User: What is the target?

Reply: It is a putative nucleic acid-binding protein from Chromatiaceae that contains a PIN domain.

User: Here is its sequence: MPDCRVVNASPLITLAKVGQLGLLEEPGFALIIPDPVAREVLRWPAEDPARKALSAGWGGTPVPVAPDVDIMEWGLGPGESGVLTLARSRQCVAVIDDGAARAAAVALGVRLTGTLGLVLRAARLGRIASAAEILEQLIDVGLRLNNDVVRDALAQVTGESWPRR

The starting binder is a nanobody, numbered sequentially along its chain: QVQLQESGGGLVQSGGSLRLSCAASRNISSIDVMGWYRQAPGNQRELVASISDDDSAAYVDSVKGRFTISRDIAENTVYLQMNSLNPEDTAVYYCKGNIFNEFSNREYWGKGTQVTVSS

Predicted starting complex, target first:
């Protein structure tokens, strides 16, 4: 039975900026882009790599979603509410980086990962040479990461130092 | 392995305040999400509030505006400030920690602390 991931806008935007959208194309995972997430990405400048990718059809047809009422009560944006609604109803992994949305995912019992988790997994599977190198690039383009979380995760998964050197 | 220990529960009159503490046996700065749950007699354990590693917080609607979750990394402790308490807040309150990576999805629970709100 294939697993599935429902992705929020932030992972799409930041991964695209470093040329790593392929991390979301892992065999064995169906990728789901909620319609409100796609709309958010398509509001970015025309030159934005995520916008260009989605406009060209990357990731398939966005999935319509009406957010569940209880999820709307968490005060999240429409993209995040759509992600959590679909991830819960379809029992998929939510791919989210925002702290409030991650706290809500835990509260709702939704499995979650983030951009960090995708990079770490790719490095362990040999799909990228260095998780730390990619994480530095992601931070440079605006991904916010907790250094203590990154340090512990890198040590556990790849053995790499953080910060690098 | 993370050990969590709650304190600060007790008996309080309606309208009163309490501050719960949850001390962790390891650095809370590396725990992805921490939270407070409660269980009244005969009910399922339910979320009250959660806080992520960037201090973003989420609350169930019934406690918004009355409860505040926070962390003190130097003290390795998570707090729940509970104001404007009412008898429906009476429950055992549990601290929970989650560590997420794709190789393990671990959760840790405290033993709980009783909060009783009298009318």
């Amino acid at each position: 039975m294939p697993d599935c991931r429902v992705v929020n806008a932030s992972p799409l935007i930041t991964l695209a900026k470093v040329g790593q959208l392929g991390l979301l194309e892992e065999p064995g995972f169906a990728l789901i882009i909620p319609d409100p997430v796609a709309r958010e990405v398509l509001r970015w400048p025309a030159e934005d790599p995520a916008r260009k990718a989605l406009s060209a059809g990357w990731g398939g047809t966005p999935v319509p979603v009406a957010p569940d009422v209880d999820i709307m009560e968490w005060g999240l944006g429409p993209g995040e509410s759509g992600v959590l609604t679909l991830a819960r109803s379809r029992q998929c992994v939510a791919v989210i980086d925002d702290g409030a949305a991650r706290a809500a995912a835990v509260a709702l019992g939704v499995r979650l990962t983030g951009t960090l988790g995708l990079v770490l997994r790719a490095a362990r599977l040999g799909r990228i040479a260095s998780a730390a190198e990619i994480l530095e690039q992601l931070i440079d383009v605006g991904l916010r990461l907790n250094n203590d979380v990154v340090r512990d995760a890198l040590a556990q998964v790849t053995g790499e130092s953080w910060p690098r050197r | 392995q993370v050990q969590l220990q709650e304190s600060g529960g007790g008996l309080v009159q309606s309208g009163g305040s309490l501050r719960l503490s949850c001390a962790a046996s390891r650095n809370i700065s590396s725990i992805d999400v921490m939270g407070w749950y409660r269980q009244a007699p005969g009910n399922q354990r339910e979320l009250v509030a959660s806080i992520s590693d960037d201090d973003s917080a989420a609350y169930v609607d019934s406690v918004k505006g009355r409860f505040t979750i926070s962390r003190d990394i130097a003290e390795n402790t998570v707090y729940l400030q509970m104001n404007s308490l009412n008898p429906e807040d009476t429950a055992v309150y549990y601290c929970k920690g989650n560590i997420f990576n794709e190789f393990s999805n671990r959760e840790y629970w405290g033993k709980g602390t009783q909060v009783t709100v009298s009318s």

Where does it sit?

Reply: It is modelled on a mostly helical site. The target presents W74 and a largely nonpolar stretch from G99 to A107, a helix bearing L116, L120 and R121, and a segment from N146 to V157 that includes the acidic D148 and D152. All structures and binding effects here come from computation, not experiment. Each variant is compared with the incumbent, the best design so far.

User: Should I prioritize D32→E when choosing which binders to make?

Reply: Yes, predicted binding rises. In CDR1, D32 only grazes target R102, whereas E32 forms a salt bridge with it and packs against target V149. The extra methylene probably brings the charge within reach. The backbone of binder S29 also gains a hydrogen bond to target N146. This variant becomes the incumbent.

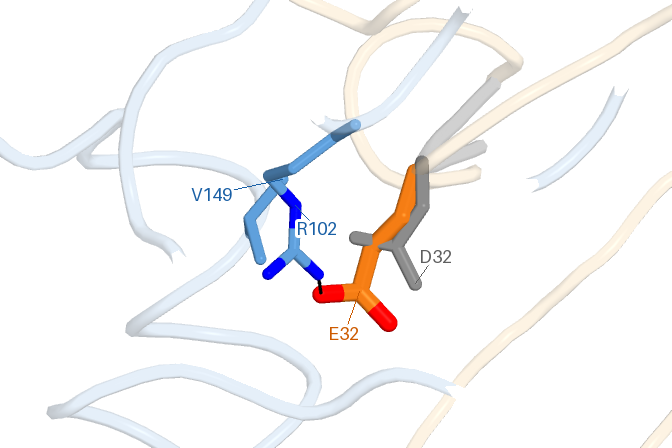
D32→E beside target R102 and V149, with the old side chain gray, the new one orange and target residues blue. Only one of the repeated predictions is pictured each time, with dashes for its possible hydrogen bonds; the description keeps to bonds found in a majority of the models.

User: I'm deciding whether to order S50→G with D53→E. Does it bind better or worse than the incumbent?

Reply: Worse; predicted binding drops. Both positions are in CDR2. Glycine gives up the hydrogen bond from S50 to the backbone of target A103, while E53 rests on target N146 and V149 just as D53 does. Binder A58 also loses contact with A103, though binder V33 and L47 gain some packing. Removing the serine side chain may be the cost, but neither mutation is tested alone.

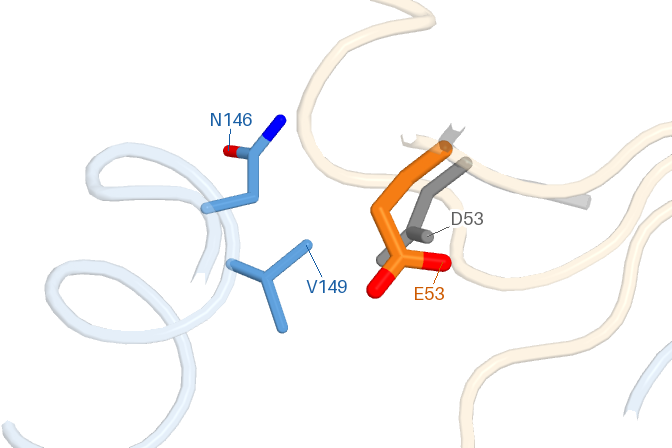
D53→E beside target N146 and V149.

User: Tighter or looser binding after S30→A with D53→S?

Reply: Looser, in the prediction. In CDR1, S30 touches target D148 and hydrogen-bonds to D152; alanine lacks the hydroxyl and keeps only the D148 contact. S53 gains a backbone hydrogen bond to target N146 but leaves V149. Binder S29 and S50 lose their hydrogen bonds to N146 and A103 respectively, so the damage seems spread over both loops.

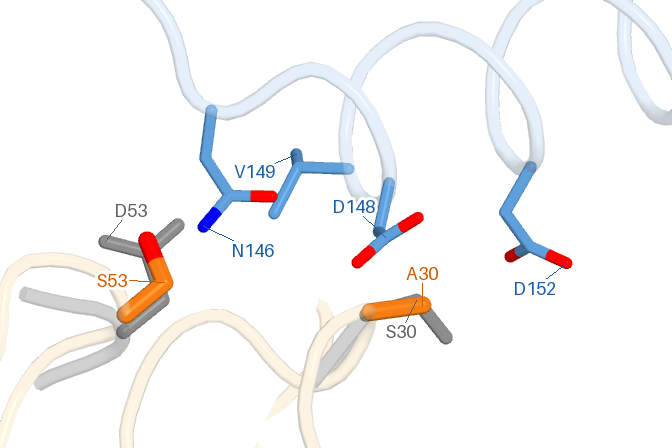
S30→A and D53→S with target N146, D148, V149 and D152.

User: Does S52→H weaken or strengthen the association?

Reply: It is predicted to weaken it. Either side chain lies against target G99, so the ring adds no partner. Meanwhile binder S30, E32 and S50 lose contacts with target D152, V149 and A103. Glycine lets a binder come very close, and a larger residue opposite it may push the loops out of place.

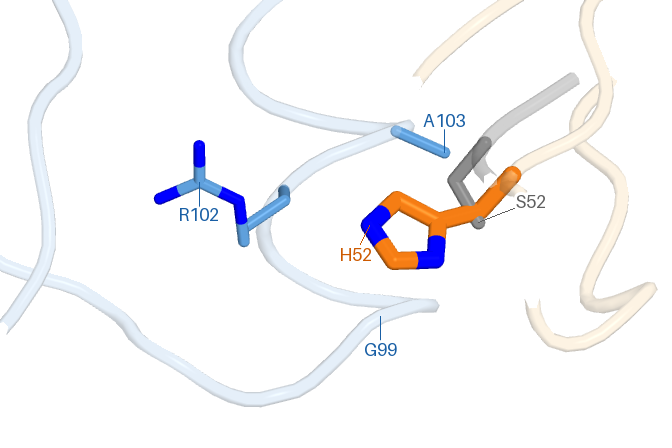
S52→H near target G99, R102 and A103.

User: Is S56→W predicted to bind more strongly?

Reply: No, it appears to bind far more weakly. S56, in CDR2, nestles against target G99 and A100. With tryptophan, no reliable bound arrangement emerges, so there are no new contacts to inspect. The indole may simply be too large for this close approach.

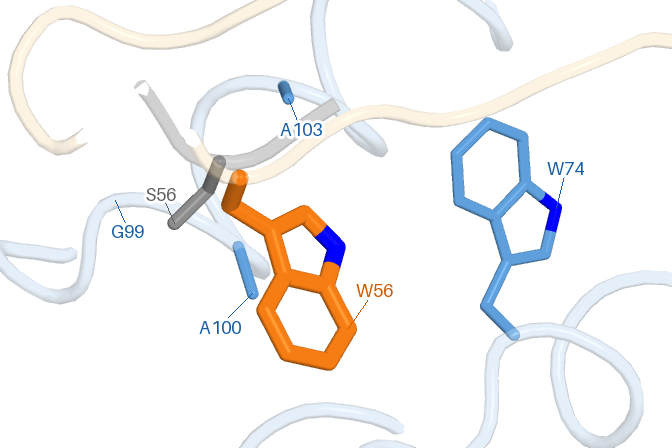
S56→W near target W74, G99, A100 and A103.

User: Any binding benefit from S30→D with D53→S?

Reply: None. The pair is a large predicted liability, and the binder's placement becomes uncertain. Aspartate would put a negative charge where S30 meets target D148 and D152. Repulsion is a plausible reason why this fares worse than the alanine version, which also carries D53→S.

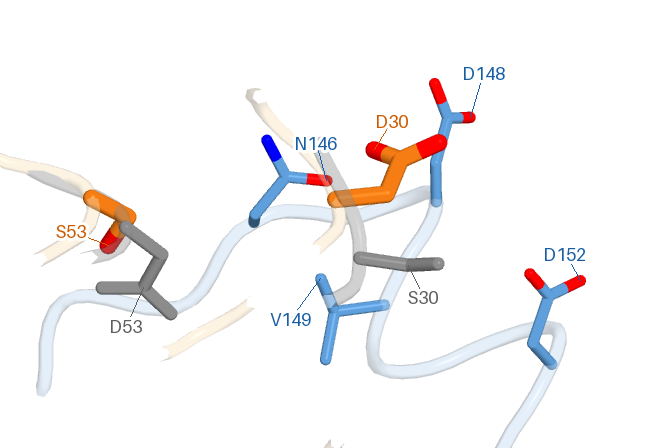
S30→D and D53→S with target N146, D148, V149 and D152.

User: Should I put S52→F high on my list?

Reply: No, predicted binding falls sharply. The snug contact between S52 and target G99 gives way to a complex that cannot be modelled with confidence. Together with histidine, this suggests there is too little room for a ring.

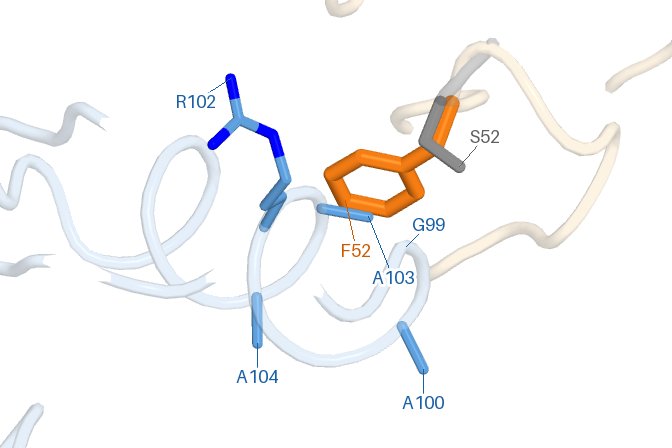
S52→F, laid onto the earlier design's pose, near target G99, A100, R102, A103 and A104.

User: If I order S56→T, should I expect better or worse binding than the incumbent's?

Reply: Worse, according to the model. Threonine keeps both the hydroxyl and the contacts with target G99 and A100, but binder S50 and A58 lose their hold on target A103. Even one extra methyl group may shift CDR2.

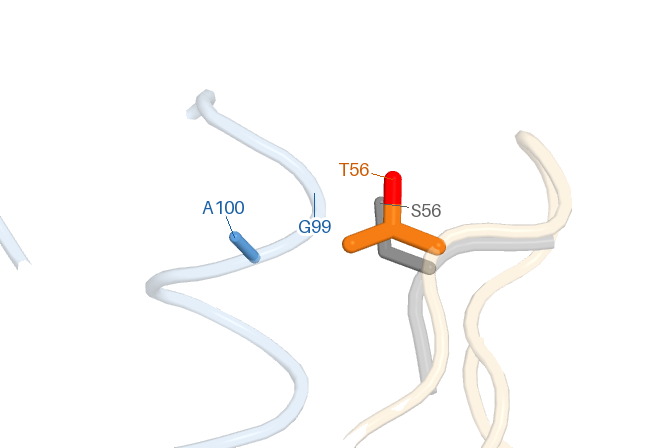
S56→T against target G99 and A100.

User: Tighter or looser with D54→E?

Reply: Looser, as computed. D54, in CDR2, just brushes target G99. Glutamate hydrogen-bonds to that residue's backbone but brings its charge near the acidic target D98. Binder S30, S50 and D53 also lose contacts with target D152, A103 and V149. Those losses, perhaps with some repulsion, appear to outweigh the new bond.

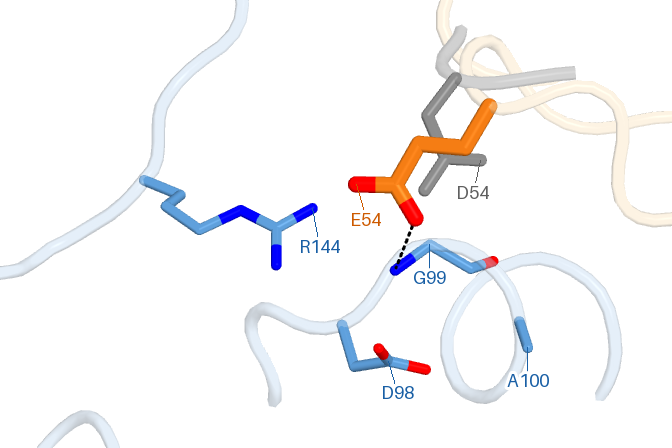
D54→E near target D98, G99, A100 and R144.

User: Does S56→V strengthen or weaken the association?

Reply: It greatly weakens the predicted association, leaving no dependable placement. Valine branches like threonine but has no hydroxyl. All three replacements are larger than serine and all do worse, which points to limited space beside target G99 and A100.

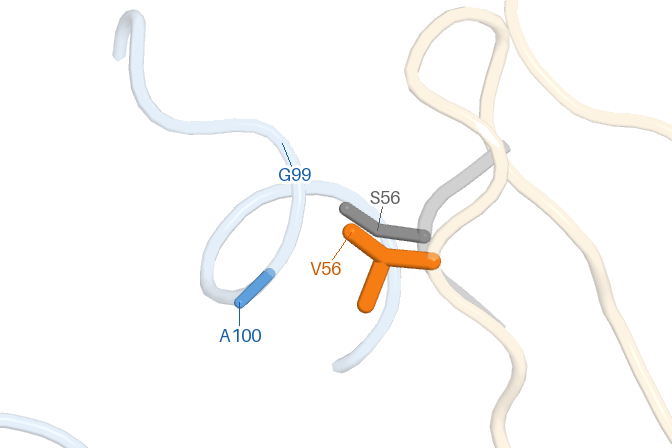
S56→V beside target G99 and A100.

User: Is D54→G expected to bind more strongly?

Reply: No, it appears much weaker, and the model settles on no convincing complex. The faint contact of D54 with target G99 doesn't explain that. Aspartate may help shape the CDR2 turn, which glycine would make more flexible.

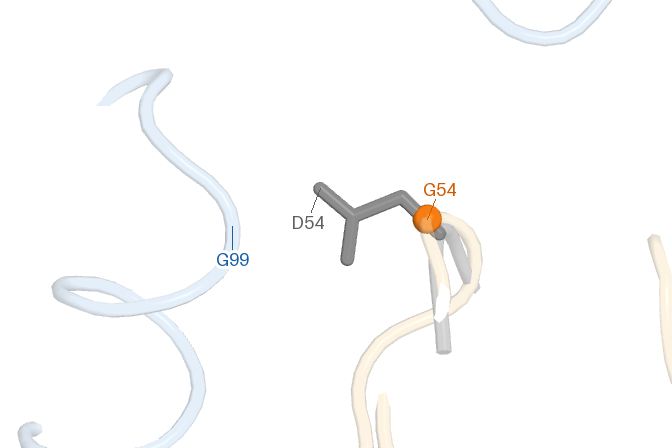
D54→G beside target G99.

User: Any benefit from S29→I?

Reply: None; it is predicted to be a severe liability. S29, in CDR1, hydrogen-bonds to target D148 and, through its backbone, to N146. With isoleucine, the binding geometry is unresolved. A bulky hydrocarbon cannot replace the hydroxyl's bond and probably suits this polar spot poorly.

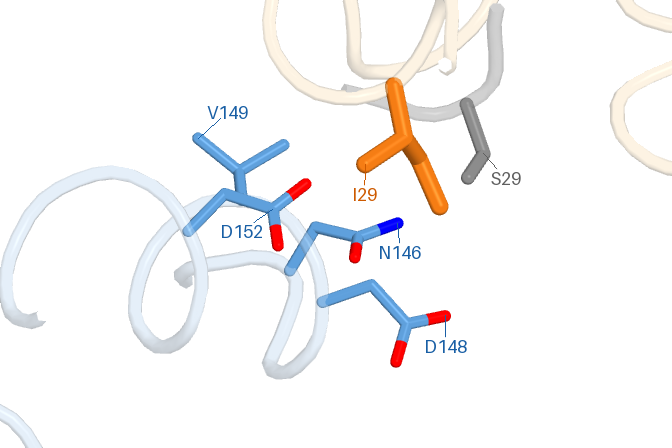
S29→I near target N146, D148, V149 and D152.

User: Does N101→Y deserve priority?

Reply: Yes, predicted binding rises. In the incumbent, N101 in CDR3 has no consistent contact with the target. Tyrosine packs against target L116, L120, V149, A153 and V157 and hydrogen-bonds to Q156. It seems to fill an unused hydrophobic pocket while satisfying a polar neighbor. Binder D53 also gains a backbone hydrogen bond to target N146. The new incumbent carries D32→E and N101→Y.

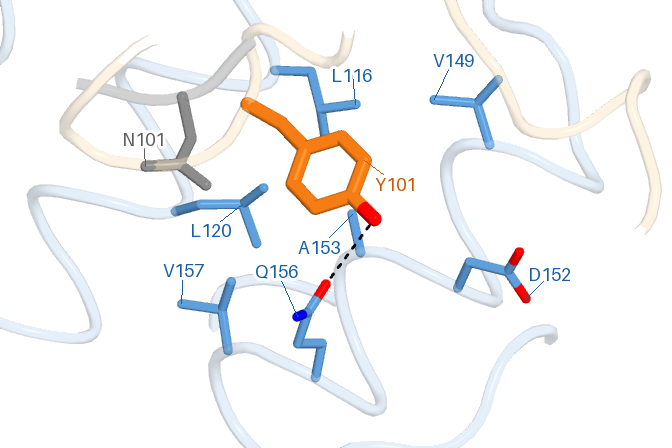
N101→Y among target L116, L120, V149, D152, A153, Q156 and V157.

User: I'm considering ordering S50→L with E102→L. Better or worse than the incumbent?

Reply: Better; predicted binding improves. L50 trades serine's hydrogen bond for packing on target A103, V106 and A107, a nonpolar surface that suits leucine. In CDR3, E102 only skims target Q156, and L102 only skims Q156 and V157. Binder S56 and A58 each lose a contact, while D54 gains a hydrogen bond to the backbone of target G99 despite nearing D98. The contacts suggest L50 matters more, but no variant separates the two. Both mutations join the incumbent.

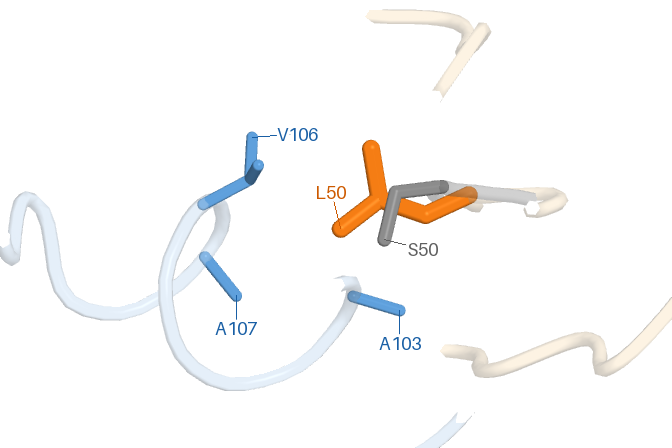
S50→L against target A103, V106 and A107.

User: Tighter or looser after S29→L?

Reply: Looser, by prediction. Leucine touches target N146 and D148 but makes neither of serine's hydrogen bonds. Binder V33 and S56 gain packing, while S30, E32 and D53 lose contacts with target D148, V149 and N146. As with isoleucine, nonpolar bulk seems a poor substitute for the hydroxyl.

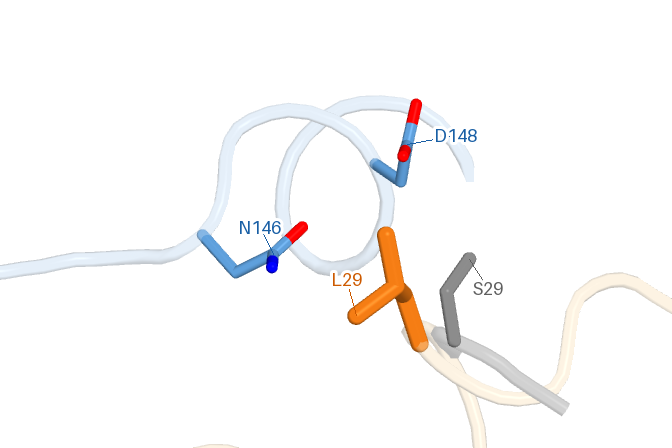
S29→L beside target N146 and D148.

User: Does S29→K with Y101→L weaken or strengthen the association?

Reply: It weakens it greatly in the model. K29 keeps the backbone hydrogen bond to target N146 and forms a salt bridge with D148. L101, however, makes only glancing contact with target L120, A153 and Q156, giving up tyrosine's packing and hydrogen bond. Binder D53 also loses its bond to N146. The underfilled pocket is the likelier cause, though lysine's own effect is unknown.

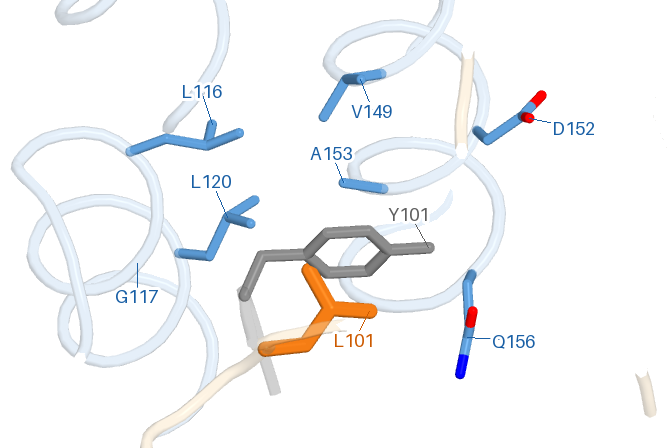
Y101→L among target L116, G117, L120, V149, D152, A153 and Q156.

User: Which design is best overall?

Reply: The one carrying D32→E, S50→L, N101→Y and E102→L. Its modelled interface is confident, and it is predicted to bind far better than the starting nanobody.

Its sequence is: QVQLQESGGGLVQSGGSLRLSCAASRNISSIEVMGWYRQAPGNQRELVALISDDDSAAYVDSVKGRFTISRDIAENTVYLQMNSLNPEDTAVYYCKGNIFYLFSNREYWGKGTQVTVSS

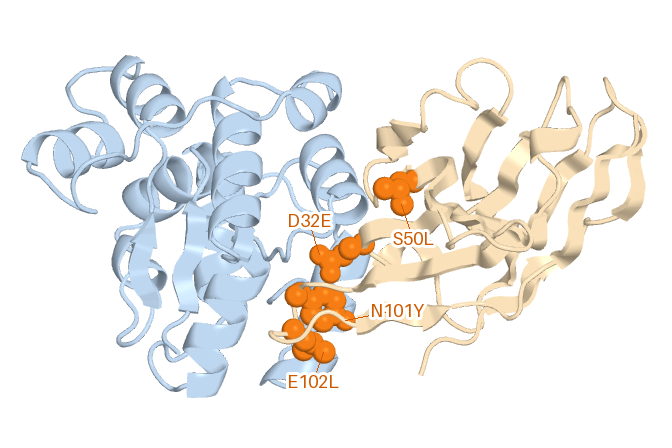
The whole final complex, with the target pale blue, the binder pale orange and the side chains that differ from the start as orange spheres.

User: So what does this target want from a binder?

Reply: The predictions favor hydrophobic packing in two places. Tyrosine at binder position 101 fills the pocket around target L116, L120, V149 and A153 and bonds to Q156. Leucine at 50, tested only alongside L102, covers target A103, V106 and A107. Binder V33, L47 and F100 extend that patch, and F103 lies on target R121 and R124, though none of these four is varied.

At the polar positions, the predictions favor glutamate at 32 to reach target R102, and serines at 29 and 30 to hydrogen-bond with target D148 and D152, the latter also paired with binder R26. They favor keeping small serines at 52 and 56, opposite target G99 and A100, and aspartate at 54. D53 stays too, although it is only ever changed in pairs.

They argue against enlarging 52 or 56, placing nonpolar bulk at 29 and, less certainly, adding negative charge at 30 or shrinking the tyrosine at 101.